The surface that the binder covers is helical, and belongs to a chemoreceptor zinc-binding domain-containing protein from Alphaproteobacteria. One stretch presents isoleucines and glycines among polar and charged side chains, while a second, distant in sequence, adds a valine, a glutamate and more basic residues. The binder is a 63-residue minibinder. Every structure here is a computed model, and every statement about binding is a prediction drawn from such models, not a measurement.

Target sequence: MARIYPVTCKPIENRIHMMPDNNLVKQINDAIGAHGSWKIKLRTAINKGQSTQSVEDVRCDDKCAFGKWLHGSEIDPQTRNGVPYSVIKRLHAEFHICAADVLKRATSGDTSGAVELLEGDFSAKSEKLVRGLRKWKNESAVV

Starting binder: MKKLTKKELFKLAKEVFIQELLKENGLKESEKHIVEKEIEKGLKHYPDYFIYKMKEKGYELKQ

At the start, the binder's Leu21 and Val35 rest against target Ile40, its Tyr46 lies against target Val130, and its Asp48 pairs with target Arg134 and Lys137. Each variant is built on and compared with the template, meaning the best design so far.

The first variant swaps lysine 41 to arginine and histidine 45 to leucine, both in the binder's second helix. In the model, the pair seems to help binding. Binder Lys41 sits near the like charge of target Lys39; Arg41 still does, but adds a salt bridge to target Glu127. Where His45 only grazes target Arg134, Leu45 makes a backbone hydrogen bond to it and lies against target Glu127, Val130 and Arg131. Binder Asn25 also gains contact with target Ile40, and binder Tyr46 with target Ile32 and Gly36. Neither swap can be credited alone, and both enter the template.

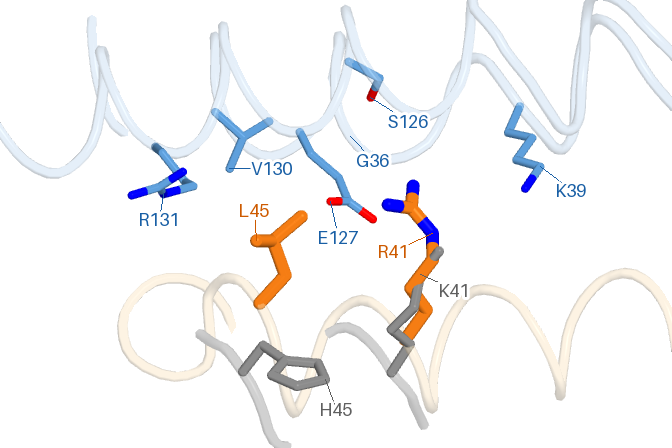
Lysine 41 to arginine and histidine 45 to leucine, with old side chains in gray, new ones in orange, and target residues including Lys39, Glu127 and Val130 in blue. Throughout, dashed lines are the polar contacts of just the one model drawn; only those that persist from model to model count as bonds in the text.

Proline 47 to isoleucine changes the start of the binder's third helix. The predicted binding outlook is strongly negative. Pro47 hardly meets target Arg134, yet the Ile47 variant cannot be placed reliably on the target. Contacts do not explain this; perhaps the rigid proline ring sets the backbone for its neighbors. The template keeps Pro47.

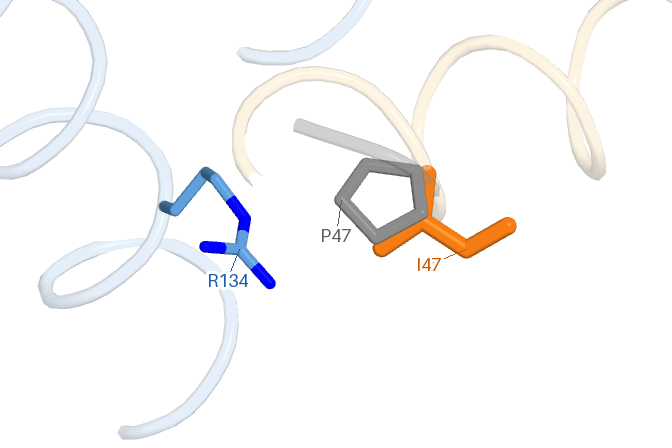
Proline 47 to isoleucine, beside target Arg134.

If aspartate 48, in the same binder helix, is swapped to glutamine, the binder is expected to bind far worse. Asp48 lies against target Arg134 and forms salt bridges with it and Lys137, whereas Gln48 leaves the binder without a dependable position. An amide can hydrogen-bond but has no charge to offer these basic residues, which probably accounts for the loss. Asp48 stays.

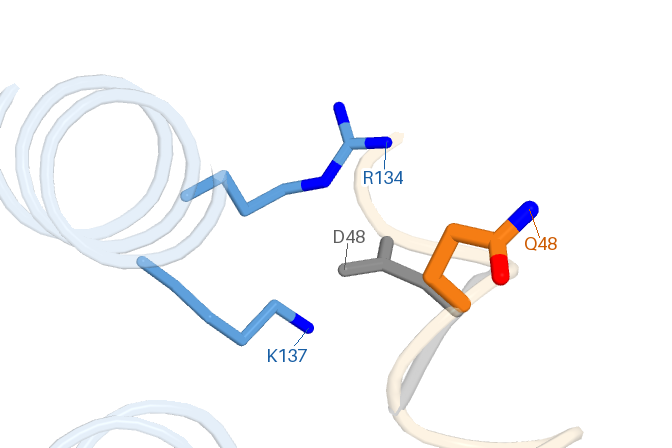
Aspartate 48 to glutamine, laid onto the template's pose, with target Arg134 and Lys137.

Following a swap of tyrosine 49 to isoleucine, also in the binder's third helix, predicted binding is reduced. The tyrosine spans target Asn29, Ile32 and Gly33, while isoleucine reaches only Ile32. Binder Asn25 also loses target Ile40, and binder Leu45 loses target Glu127 and Val130. A flat ring may cover the surface left open by a glycine better than a short, branched chain can. The swap is dropped.

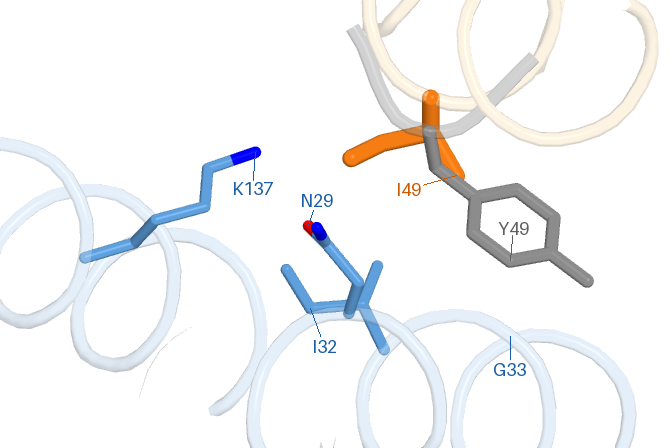
Tyrosine 49 to isoleucine, with target Asn29, Ile32 and Gly33.

With binder aspartate 48 swapped to tryptophan, the model suggests much weaker binding. The salt bridges to target Arg134 and Lys137 give way to a complex with no trustworthy arrangement. An aromatic ring can stack against positive groups, but here it appears to be no substitute for a small anion. The template is unchanged.

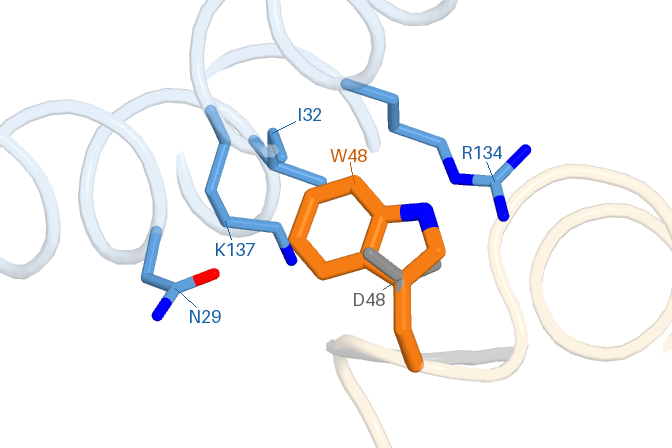
Aspartate 48 to tryptophan, laid onto the template's pose, with target Asn29, Ile32, Arg134 and Lys137.

Leucine 45 to glycine, in the binder's second helix, seems to matter little for predicted binding. Contacts with target Glu127, Val130 and Arg131 disappear, but the backbone hydrogen bond to target Arg134 survives. Elsewhere, binder Glu38 loses its salt bridge to target Lys39, and binder Glu56 nears the like charge of target Asp30. The leucine side chain thus looks dispensable, possibly because the backbone makes the useful contact. With no gain from the swap, Leu45 remains.

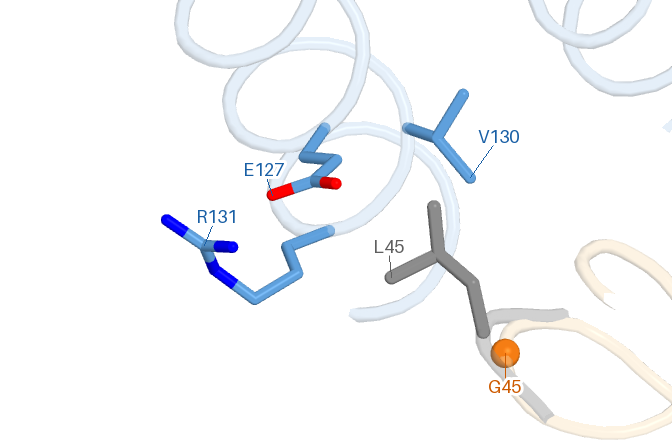
Leucine 45 to glycine, with target Glu127, Val130 and Arg131.

The next variant combines asparagine 25 to glutamine, in the binder's first helix, with tyrosine 52 to leucine, in its third. The computed outlook is very unfavorable. In the template, Asn25 touches target Ile40 and Tyr52 touches target Asn29; the variant has no convincing placement. Either the longer amide or the missing ring could be responsible, and neither swap is kept.

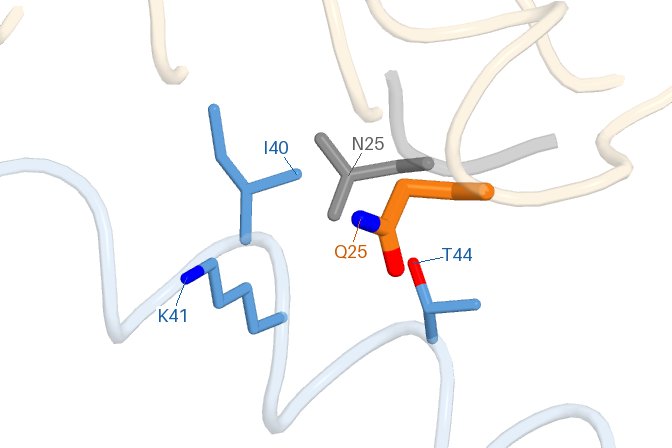
Asparagine 25 to glutamine, with target Ile40, Lys41 and Thr44.

If binder aspartate 48 is swapped to asparagine, binding is predicted to be far worse. Once more, a residue paired with target Arg134 and Lys137 is replaced and the model finds no reliable fit. Asparagine nearly matches aspartate in size and shape, so this is the clearest sign that the position needs its charge. The template retains Asp48.

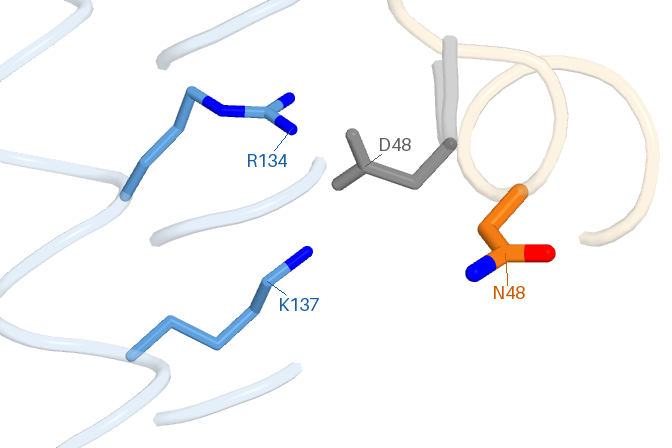
Aspartate 48 to asparagine, with target Arg134 and Lys137.

Following a swap of binder asparagine 25 to alanine, modeled binding is sharply reduced. Asn25 borders target Ile40, and with Ala25 the binder's position becomes uncertain. That modest contact hardly explains so large an effect. Since the variant containing Gln25 also fares badly, the exact geometry of asparagine may support the end of the first helix, although that variant carries a second swap. Asn25 stays.

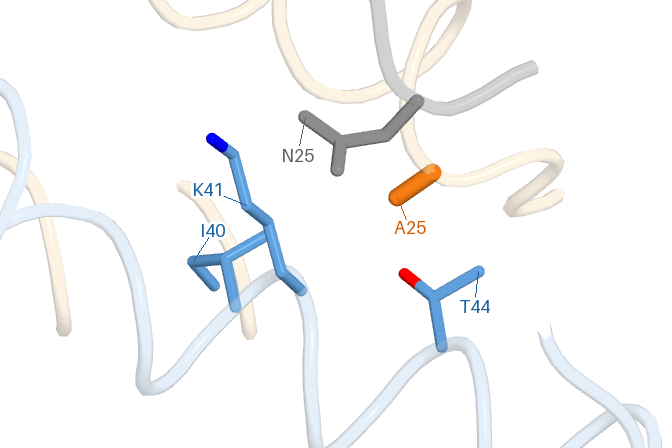
Asparagine 25 to alanine, with target Ile40, Lys41 and Thr44.

With isoleucine 34 to tyrosine in its second helix and tyrosine 52 to threonine in its third, the binder plausibly binds worse, according to the model. Tyr34 meets target Arg43 as Ile34 does, but the short Thr52 scarcely reaches target Asn29, against which Tyr52 rests. Binder Gly26 loses its backbone hydrogen bond to target Lys48, and binder Tyr49 loses target Ile32. The effects of the swaps cannot be separated, and both are set aside.

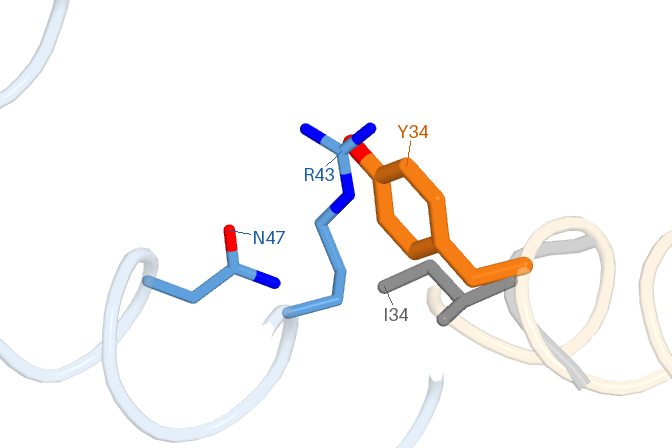
Isoleucine 34 to tyrosine, with target Arg43 and Asn47.

Binder isoleucine 34 to leucine, made alone, seems to hurt predicted binding. Contact with target Arg43 persists, and binder Glu31 gains a hydrogen bond to target Asn47, but the bond from binder Gly26 to target Lys48 is again missing. Isoleucine branches closer to the backbone than leucine does, and that shape may help to seat the nearby loop. Ile34 remains.

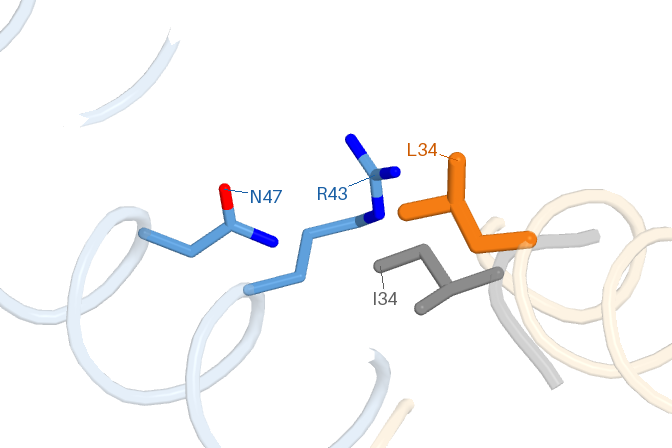
Isoleucine 34 to leucine, with target Arg43 and Asn47.

Another variant pairs glutamate 31 to serine, in a binder loop, with arginine 41 to tyrosine, in the second helix. Its predicted outlook is strongly negative. Glu31 only brushes target Asn47, and Ser31 makes no lasting contact. Tyr41 escapes the like charge of target Lys39 but trades the salt bridge with target Glu127 for a hydrogen bond. Binder Gly26, Leu27 and Ile34 also lose target Lys48, Thr44 and Arg43, respectively. Both a shifted loop and the lost charge pair could contribute, and the template stands.

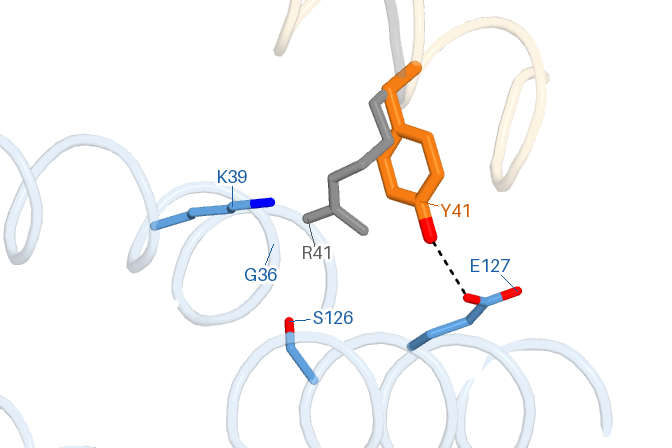
Arginine 41 to tyrosine, with target Gly36, Lys39, Ser126 and Glu127.

If leucine 21, in the binder's first helix, is swapped to glutamine, the binder is expected to bind better. Both side chains lie against target Ile40, and the new contact appears elsewhere, as a salt bridge from binder Glu38 to target Arg43. Glutamine may preserve the packing through its methylene groups while offering a polar tip to water, though its own contacts do not explain the gain. Gln21 joins the template.

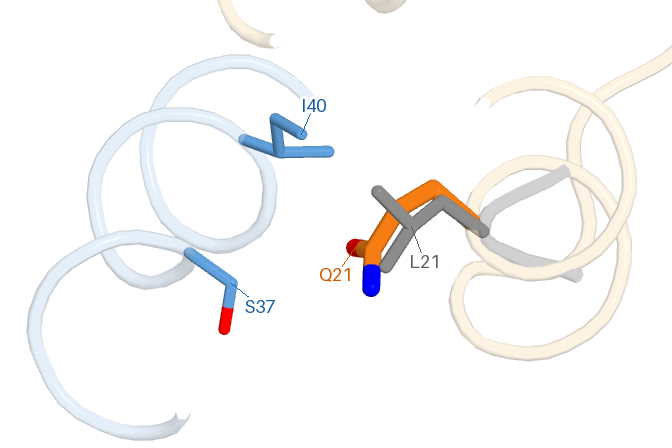
Leucine 21 to glutamine, with target Ser37 and Ile40.

Following a swap of glutamate 38 to isoleucine in the binder's second helix, predicted binding is enhanced. Ile38 gives up the salt bridges to target Lys39 and Arg43 but still nestles against target Lys39 and Ile40. Binder Arg41 also no longer sits close to the positive charge of target Lys39. Exposed salt bridges often yield little once the cost of shedding water is paid, so a nonpolar side chain may better suit the target's isoleucine and the hydrocarbon stem of its lysine. Ile38 is carried forward.

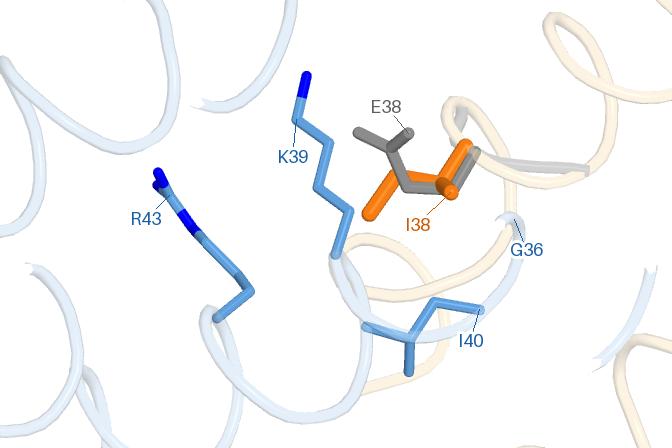
Glutamate 38 to isoleucine, with target Gly36, Lys39, Ile40 and Arg43.

Binder arginine 41 to tyrosine, now made alone, seems to hurt modeled binding greatly. The salt bridge to target Glu127 again becomes a hydrogen bond. Binder Leu45 loses target Glu127 and binder Tyr46 loses target Ile32, and a new salt bridge from binder Glu24 to target Lys41 does not appear to compensate. The result suggests that a flexible cation suits this site better than a neutral ring. Arg41 stays.

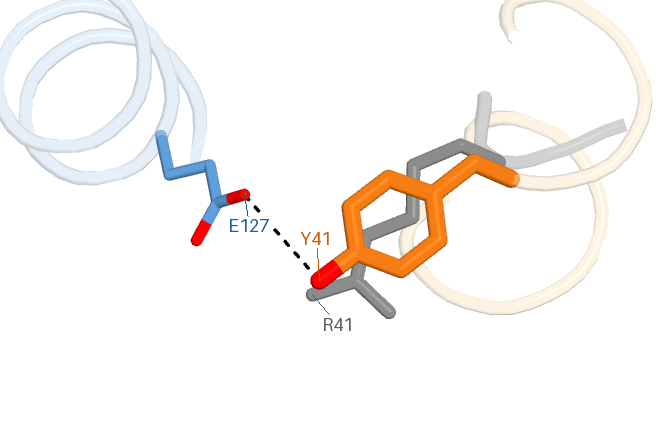
Arginine 41 to tyrosine, beside target Glu127.

With leucine 27 swapped to alanine in the loop after its first helix, the binder is predicted to bind far worse. Leu27 covers target Thr44, whereas the Ala27 variant settles into no reliable arrangement. A methyl group is probably too short to fill that space and steady the loop. The swap is not kept.

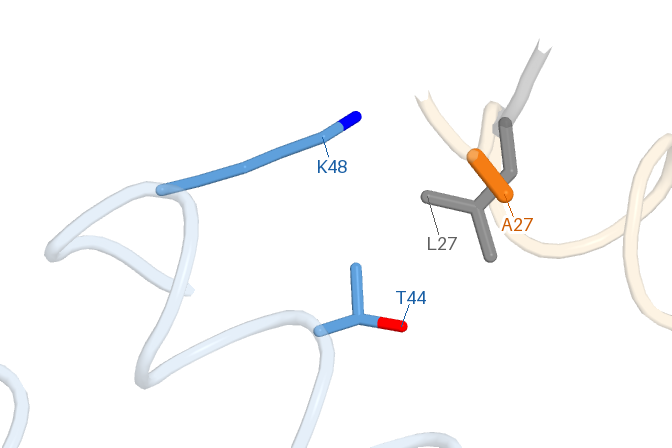
Leucine 27 to alanine, laid onto the template's pose, with target Thr44 and Lys48.

The best design overall carries leucine 21 to glutamine, glutamate 38 to isoleucine, lysine 41 to arginine and histidine 45 to leucine. It is predicted to bind far better than the starting binder, and its interface is modeled with confidence.

Final binder: MKKLTKKELFKLAKEVFIQEQLKENGLKESEKHIVEKIIERGLKLYPDYFIYKMKEKGYELKQ

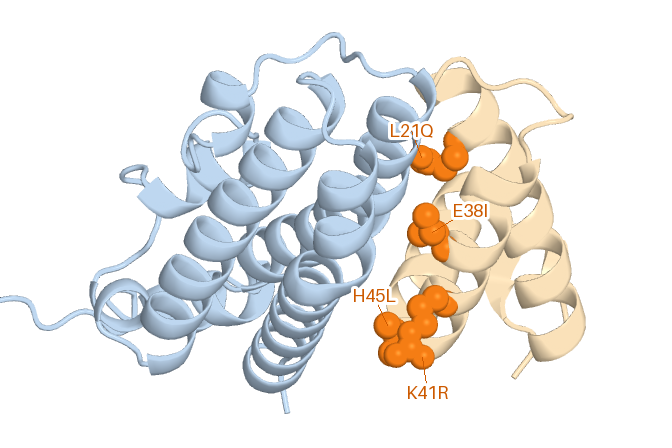
The whole final complex, with the target in pale blue, the binder in pale orange and the side chains that differ from the start as orange spheres.

Against this target, the predictions favor a binder that combines selected charge pairs with closely fitted packing. They call for aspartate at binder position 48, facing target Arg134 and Lys137, and arginine at binder position 41, facing target Glu127. Around target Ile40, they prefer isoleucine to glutamate at binder position 38 and glutamine to leucine at position 21, so neither more salt bridges nor more hydrophobicity is a general rule. They also favor binder Leu27 over target Thr44, binder Ile34 against target Arg43, and the ring of binder Tyr49 across target Asn29, Ile32 and Gly33. Binder position 45 is more forgiving, with leucine and glycine both keeping the backbone hydrogen bond to target Arg134. The predictions argue against neutralizing the binder's Asp48 or Arg41, shrinking its Leu27 or Tyr49, and replacing its Asn25 or Pro47, which seem to matter more than their light contacts suggest.